# Fitting a minibinder to a lipocalin-like domain

This site on a lipocalin-like domain-containing protein mixes charged side chains, exposed backbone and greasy patches. A binder has to cover the nonpolar surface while compensating polar groups for the water it displaces. All structures and binding outcomes here are computed, not measured.

Target sequence: MTSTNPLIGTWRVVSFTRFNKEGVAGQPLGAHPSGYAVFDATGHAFIQLGRSPNDGGFPDEIAKSLMCYFGPYSISGDKVRVTVEASNMADYLGSVQERNFEVSGDAMTIGTPGKYQAKLQRVT

Starting binder: MKKVRRMLEKMSIKDVEKLYSKIRDYYFNGMMASGDLGDAAQYNMTGMMHDDVFDDVLEKKRAAAQ

Backbone model:
């Protein structure tokens, strides 16, 4: 079987949903989040997601909403692991971020089942 | 999160599960109740980190118990 990397590309975030233990949904980044996930061919991931400045809110609130990190990534089955090289979030430093993903054409769903889920659209 | 992980590793599975349920409620409710949009996102991000640590610790404890 030929190993194919389905994640390579630039992905624009479409939605980000968090669920409580009863399955109630919330949108911590608003109805139209802003940002990109890039998985490049050299094996590095670059994640920058946050609230859209067009959704209202004060500039400092928008800036505070950003989730940014990058580092080498690897894929095993339906899981991707990013070894966080640096981040604007102190708790991410020195961590490995593992997510379940599913790619279907130009659409991706990524997250942790029952907890949180992002949907993204391939730009390239 | 290393301190949280070390604390959880010393606890029983039942006590971790009880704490996890409370932590999930805390971060989700904080996220939903925040008027400040940045605070809501921060509750989510910290909650995601806790979810990941709790899930990992429970998985390892359950495997070790059997």
């Amino acid at each position: 079987m030929t190993s194919t990397n389905p994640l390579i590309g630039t992905w624009r975030v479409v939605s980000f949903t968090r669920f409580n233990k009863e399955g109630v949904a919330g949108q911590p980044l608003g109805a139209h989040p802003s940002g990109y996930a890039v998985f490049d061919a050299t094996g590095h991931a670059f994640i920058q997601l946050g609230r859209s400045p067009n959704d209202g809110g004060f500039p400092d609130e928008i800036a505070k909403s950003l989730m940014c990190y990058f580092g080498p990534y690897s894929i095993s089955g339906d899981k991707v692991r990013v070894t966080v090289e640096a981040s604007n979030m102190a708790d991410y430093l020195g961590s490995v971020q593992e997510r379940n993903f599913e790619v279907s054409g130009d659409a991706m769903t990524i997250g942790t089942p029952g907890k949180y889920q992002a949907k993204l659209q391939r730009v390239t | 999160m290393k301190k949280v992980r070390r604390m959880l590793e010393k606890m029983s599975i039942k006590d971790v599960e009880k704490l996890y349920s409370k932590i999930r409620d805390y971060y989700f409710n904080g996220m939903m109740a925040s008027g400040d949009l940045g605070d809501a996102a921060q509750y989510n991000m910290t909650g995601m980190m806790h979810d990941d640590v709790f899930d990992d610790v429970l998985e390892k404890k359950r495997a070790a118990a059997q």

Each mutant is built on and compared with the current lead, initially the starting binder. Swaps always refer to the binder.

## The central helix and its neighbours

What happens to affinity for the target when D51N is introduced? Predicted affinity falls sharply. Binder Asp51, in helix 3, forms a salt bridge with target Arg18. Asparagine keeps a hydrogen bond there and still rests against target Lys115, suggesting that the charge matters.

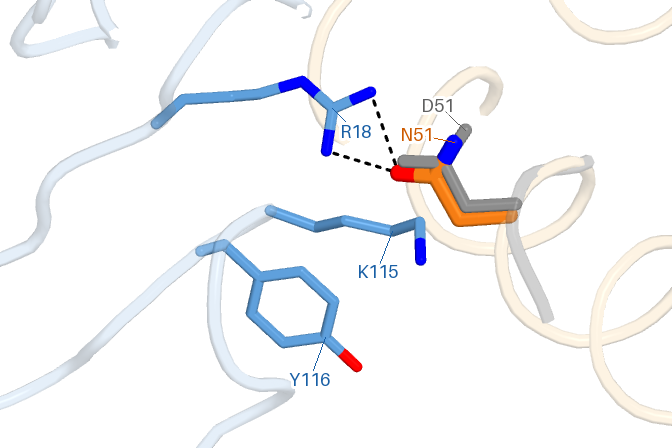
D51N near target Arg18, Lys115 and Tyr116, with the old side chain gray, the new one orange and target residues blue. The close-ups each come from a single predicted structure, whose polar contacts are dashed; some don't hold up in repeat predictions, and the text doesn't count them.

Is the A41P mutant a weaker or stronger partner? Much weaker, the model predicts. Binder Ala41 sits against target Ser65, and the mutant cannot be placed reliably. Proline lacks a backbone NH and may distort helix 3.

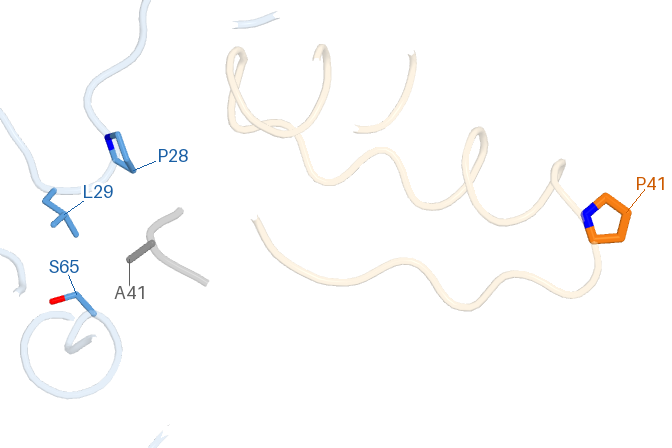
A41P overlaid on the earlier pose, near target Pro28, Leu29 and Ser65.

Is D36K/D39Y/A41M/M48W worth pursuing for binding? No, it is predicted to bind far worse. In the current lead, loop residue Asp36 lies beside target Glu61, Asp39 pairs with target Lys64, Ala41 meets target Ser65, and Met48 nestles among target Phe16, Met67 and Tyr116. The mutant's pose is uncertain. Crowding or a lost salt bridge could be responsible, but no swap is isolated.

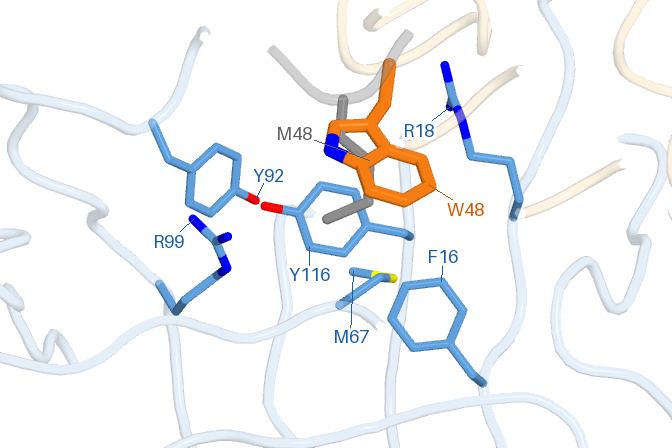
M48W among target Phe16, Met67, Tyr116 and their neighbours.

What does R24M do to affinity? Computed affinity drops steeply. From helix 2, binder Arg24 hydrogen-bonds to the backbone of target Phe19, Asn20 and Gly114. Methionine's side chain cannot donate these bonds, which may be why no dependable pose emerges.

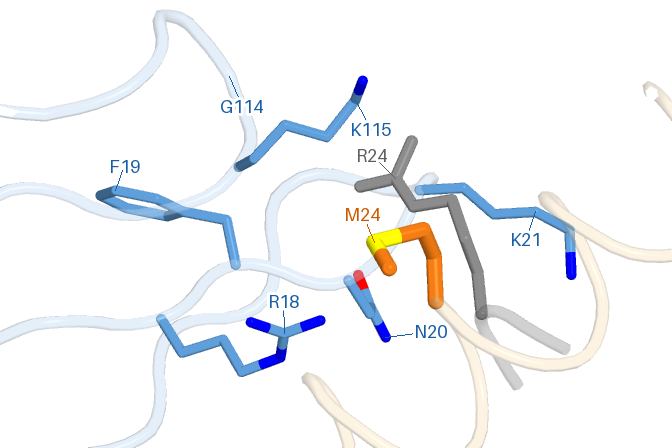
R24M overlaid on the earlier pose, near target Phe19, Asn20 and Gly114.

Does R24F/F28Q/M45L/D51Y make a weaker or stronger partner? A far weaker one in the prediction, with no settled placement. The binder gives up Arg24's hydrogen-bond donors and Asp51's charge, loses the Phe28 ring from the target strands around Phe19 and Val24, and reshapes position 45 beside target Met67 and Met89. These effects cannot be separated.

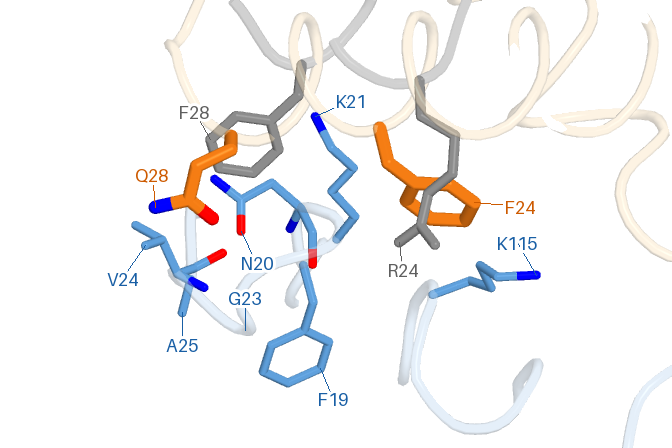
R24F/F28Q overlaid on the earlier pose, near target Phe19, Asn20 and Val24.

Is A41H worth pursuing? No, modelled binding is much worse. Histidine reaches target Leu29 and hydrogen-bonds to the backbone of target Ser65, while binder Leu37 loses touch with target Glu61. Despite its added contacts, the ring may be too bulky for alanine's place.

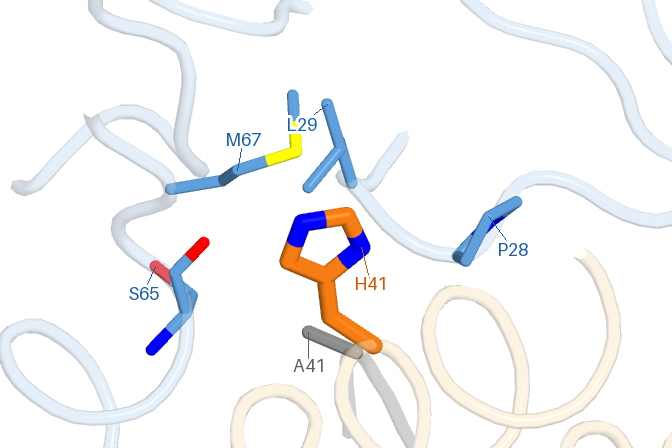
A41H beside target Pro28, Leu29, Ser65 and Met67.

## Around target Arg18 and Lys115

What happens to affinity with D55A? It is predicted to hold about steady. Binder Asp55, in helix 3, forms a salt bridge with target Lys115, whereas alanine only grazes target Thr112. Binder Tyr20's hydrogen bond to that lysine also disappears. New contacts, including a hydrogen bond from binder Asp52 to target Thr112, may compensate. The swap is not kept.

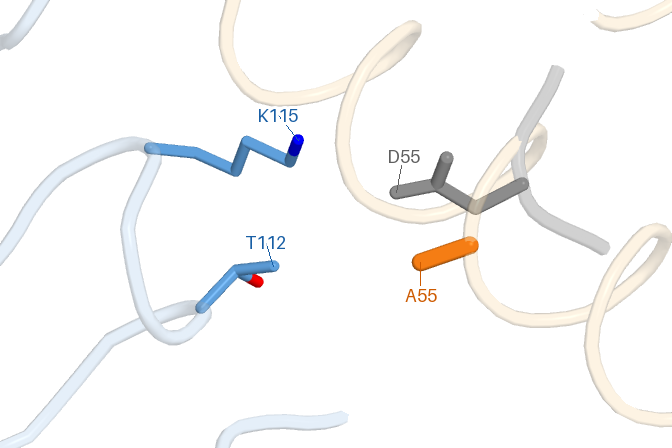
D55A beside target Thr112 and Lys115.

Is the N44D mutant a weaker or stronger partner? Far weaker, it appears from the model. Binder Asn44, in helix 3, hydrogen-bonds to target Arg18 and fits against target Phe16 and Pro28. Aspartate gains a salt bridge to the arginine but loses the phenylalanine contact. Burying a charge here may cost more than the pairing repays.

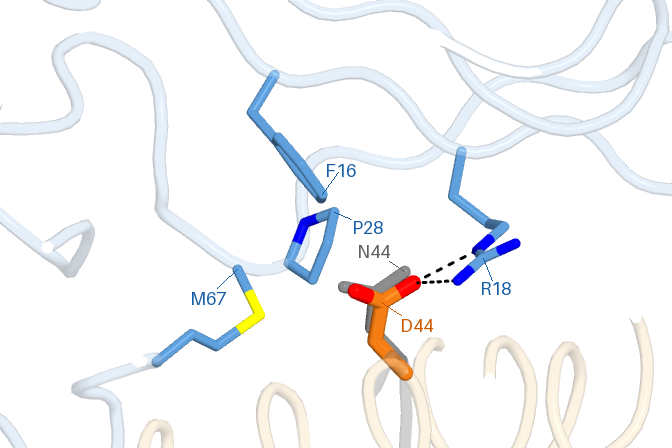
N44D beside target Phe16, Arg18 and Pro28.

Does R24W/L37Y/A40S/G47A merit pursuit? No, it is expected to bind much worse, and its placement is unresolved. Besides replacing Arg24, it alters binder Leu37, which leans on target Arg51 and Glu61, binder Ala40, which skims target Pro28, and binder Gly47, whose backbone hydrogen-bonds to target Arg18. Losing Arg24 is a plausible but unproven cause.

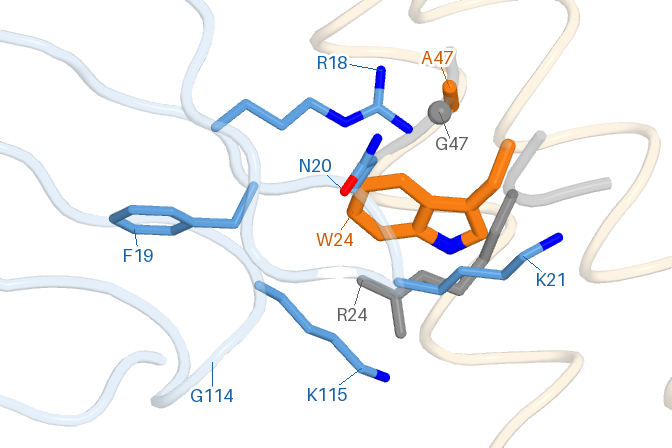
R24W/G47A near target Arg18, Phe19, Asn20 and Gly114.

How does affinity respond to Y20F? Predicted affinity plunges, leaving no trustworthy pose. The swap removes the hydroxyl through which binder Tyr20, in helix 2, bonds to target Lys115. Yet D55A loses that bond without evident penalty, so the contacts do not fully explain this result.

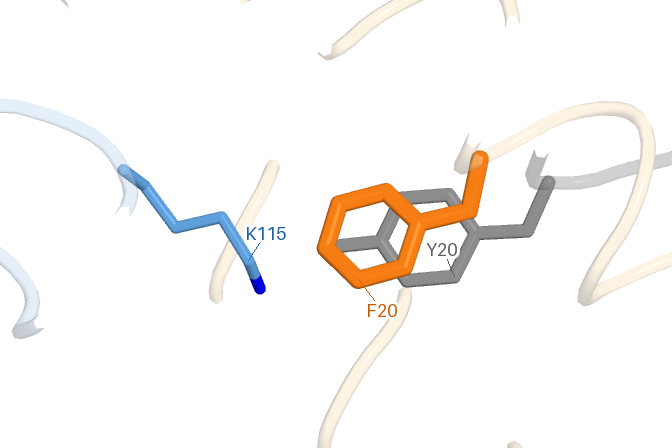
Y20F overlaid on the earlier pose, beside target Lys115.

Is K14E/R24W/L37K/M49L a weaker or stronger partner? Much weaker by prediction, with its contacts uncertain. Binder Lys14 has no steady target partner, Leu37 lies by target Arg51 and Glu61, and Met49 touches target Asp91 and Tyr92. Binder Arg24 is again missing, though any of the swaps could contribute.

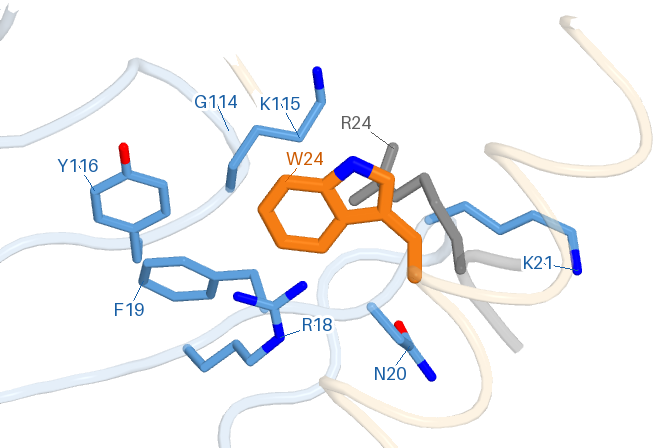
R24W overlaid on the earlier pose, near target Phe19, Lys21 and Gly114.

Is R24Y worth pursuing for binding? No, computed binding is far worse, and no clear pose forms. Tyrosine's hydroxyl probably cannot reproduce the way arginine bridges the target backbone at Phe19 and Gly114, an interpretation that also fits R24M.

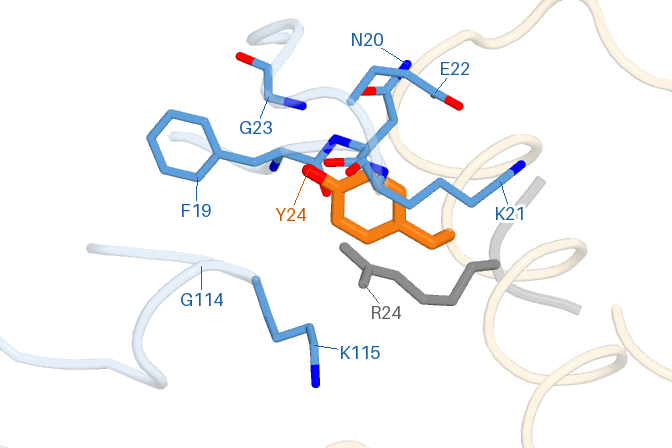
R24Y overlaid on the earlier pose, near target Phe19, Asn20 and Gly114.

## The surfaces near target Tyr92 and Lys21

What happens to affinity when M49I is introduced? Modelled affinity barely moves. From helix 3, isoleucine touches target Asp91 and Tyr92 as methionine does, suggesting some tolerance of nonpolar shape. The current lead keeps Met49.

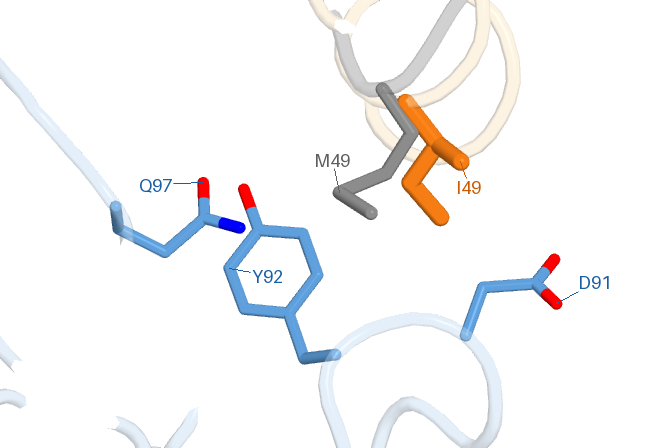
M49I beside target Asp91, Tyr92 and Gln97.

Is the S21D mutant a weaker or stronger partner? Stronger, the model predicts. Binder Ser21, in helix 2, scarcely reaches target Lys21, while aspartate rests against it. Attraction between opposite charges probably helps. This mutant becomes the current lead.

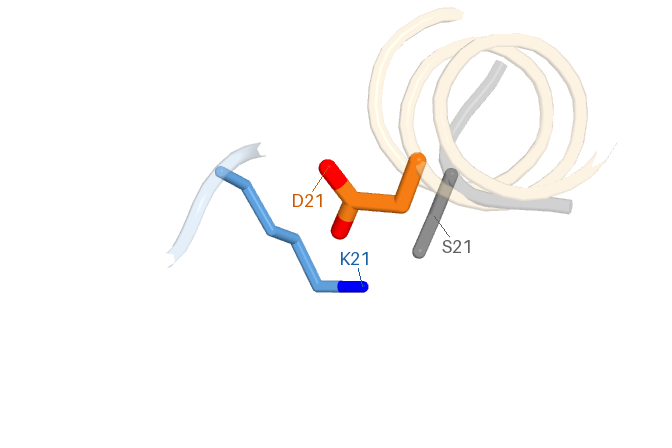
S21D beside target Lys21.

Is F28W worth pursuing? Yes, it is predicted to bind better. Binder Phe28, in helix 2, covers target Arg18, Phe19, Asn20, Val24 and Ala25. Tryptophan keeps these contacts and extends to target Gly26, which binder Met31 no longer touches. The broader ring seems to suit this strand surface, and it joins S21D in the current lead.

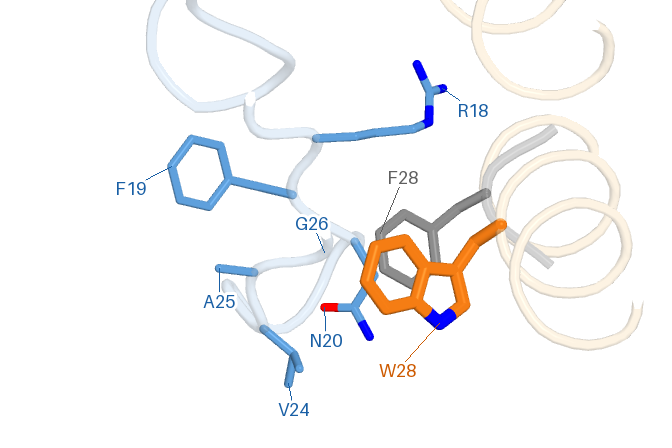
F28W against target Arg18, Phe19, Asn20, Val24, Ala25 and Gly26.

What does L37S/M45F/T46M/D52E do to affinity? Predicted affinity rises. In helix 3, binder Phe45 retains methionine's contacts with target Ser65, Met67 and Met89, adds target Leu29 and Leu49, and hydrogen-bonds through its backbone to target Tyr92. Binder Met46 reaches target Met89 and Asp91, where threonine has no steady contact.

Binder Glu52 trades aspartate's salt bridge to target Arg99 and hydrogen bond to target Tyr116 for contact along target Val96, Gln97 and Glu98, bonding to the last one's backbone. In the binder's loop, Ser37 largely releases target Arg51 and Glu61. Fuller nonpolar packing may explain the gain, but no single swap can be credited. All are carried forward.

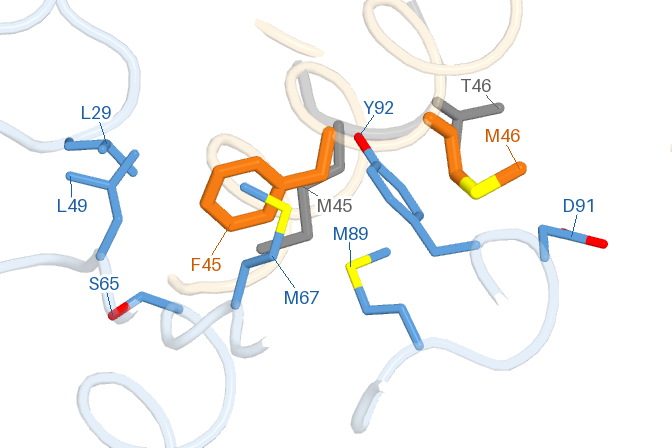
M45F/T46M near target Leu29, Leu49, Met67, Met89 and Asp91.

## The whole interface

The best design overall is S21D/F28W/L37S/M45F/T46M/D52E. It is predicted to bind far better than the start, and its confidently modelled interface includes a salt bridge from binder Asp21 to target Lys21.

Final binder: MKKVRRMLEKMSIKDVEKLYDKIRDYYWNGMMASGDSGDAAQYNFMGMMHDEVFDDVLEKKRAAAQ

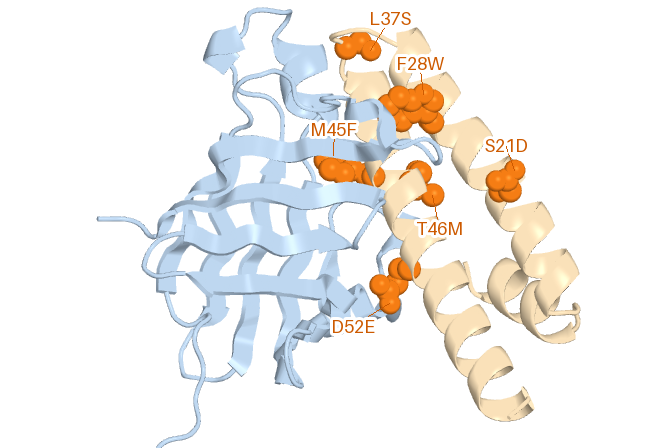
The final complex, with the target pale blue, the binder pale orange and side chains that differ from the start as orange spheres.

On binder helix 2, the predictions favor tyrosine at 20, an acid at 21 facing target Lys21, arginine at 24 to bond with the target backbone, and a broad aromatic ring at 28.

On helix 3, they favor small alanine at 41, with neutral asparagine at 44 and charged aspartate at 51 both engaging target Arg18. Phe45, Met46 and Glu52 are favored as a group with loop residue Ser37. Binder Met48 supplies nonpolar contact but is not tested alone, while position 49 tolerates isoleucine and 55 tolerates alanine.

The predictions argue against replacing the binder's Arg24, removing its Tyr20 hydroxyl, putting proline or histidine at 41, adding a negative charge at 44 or removing the one at 51.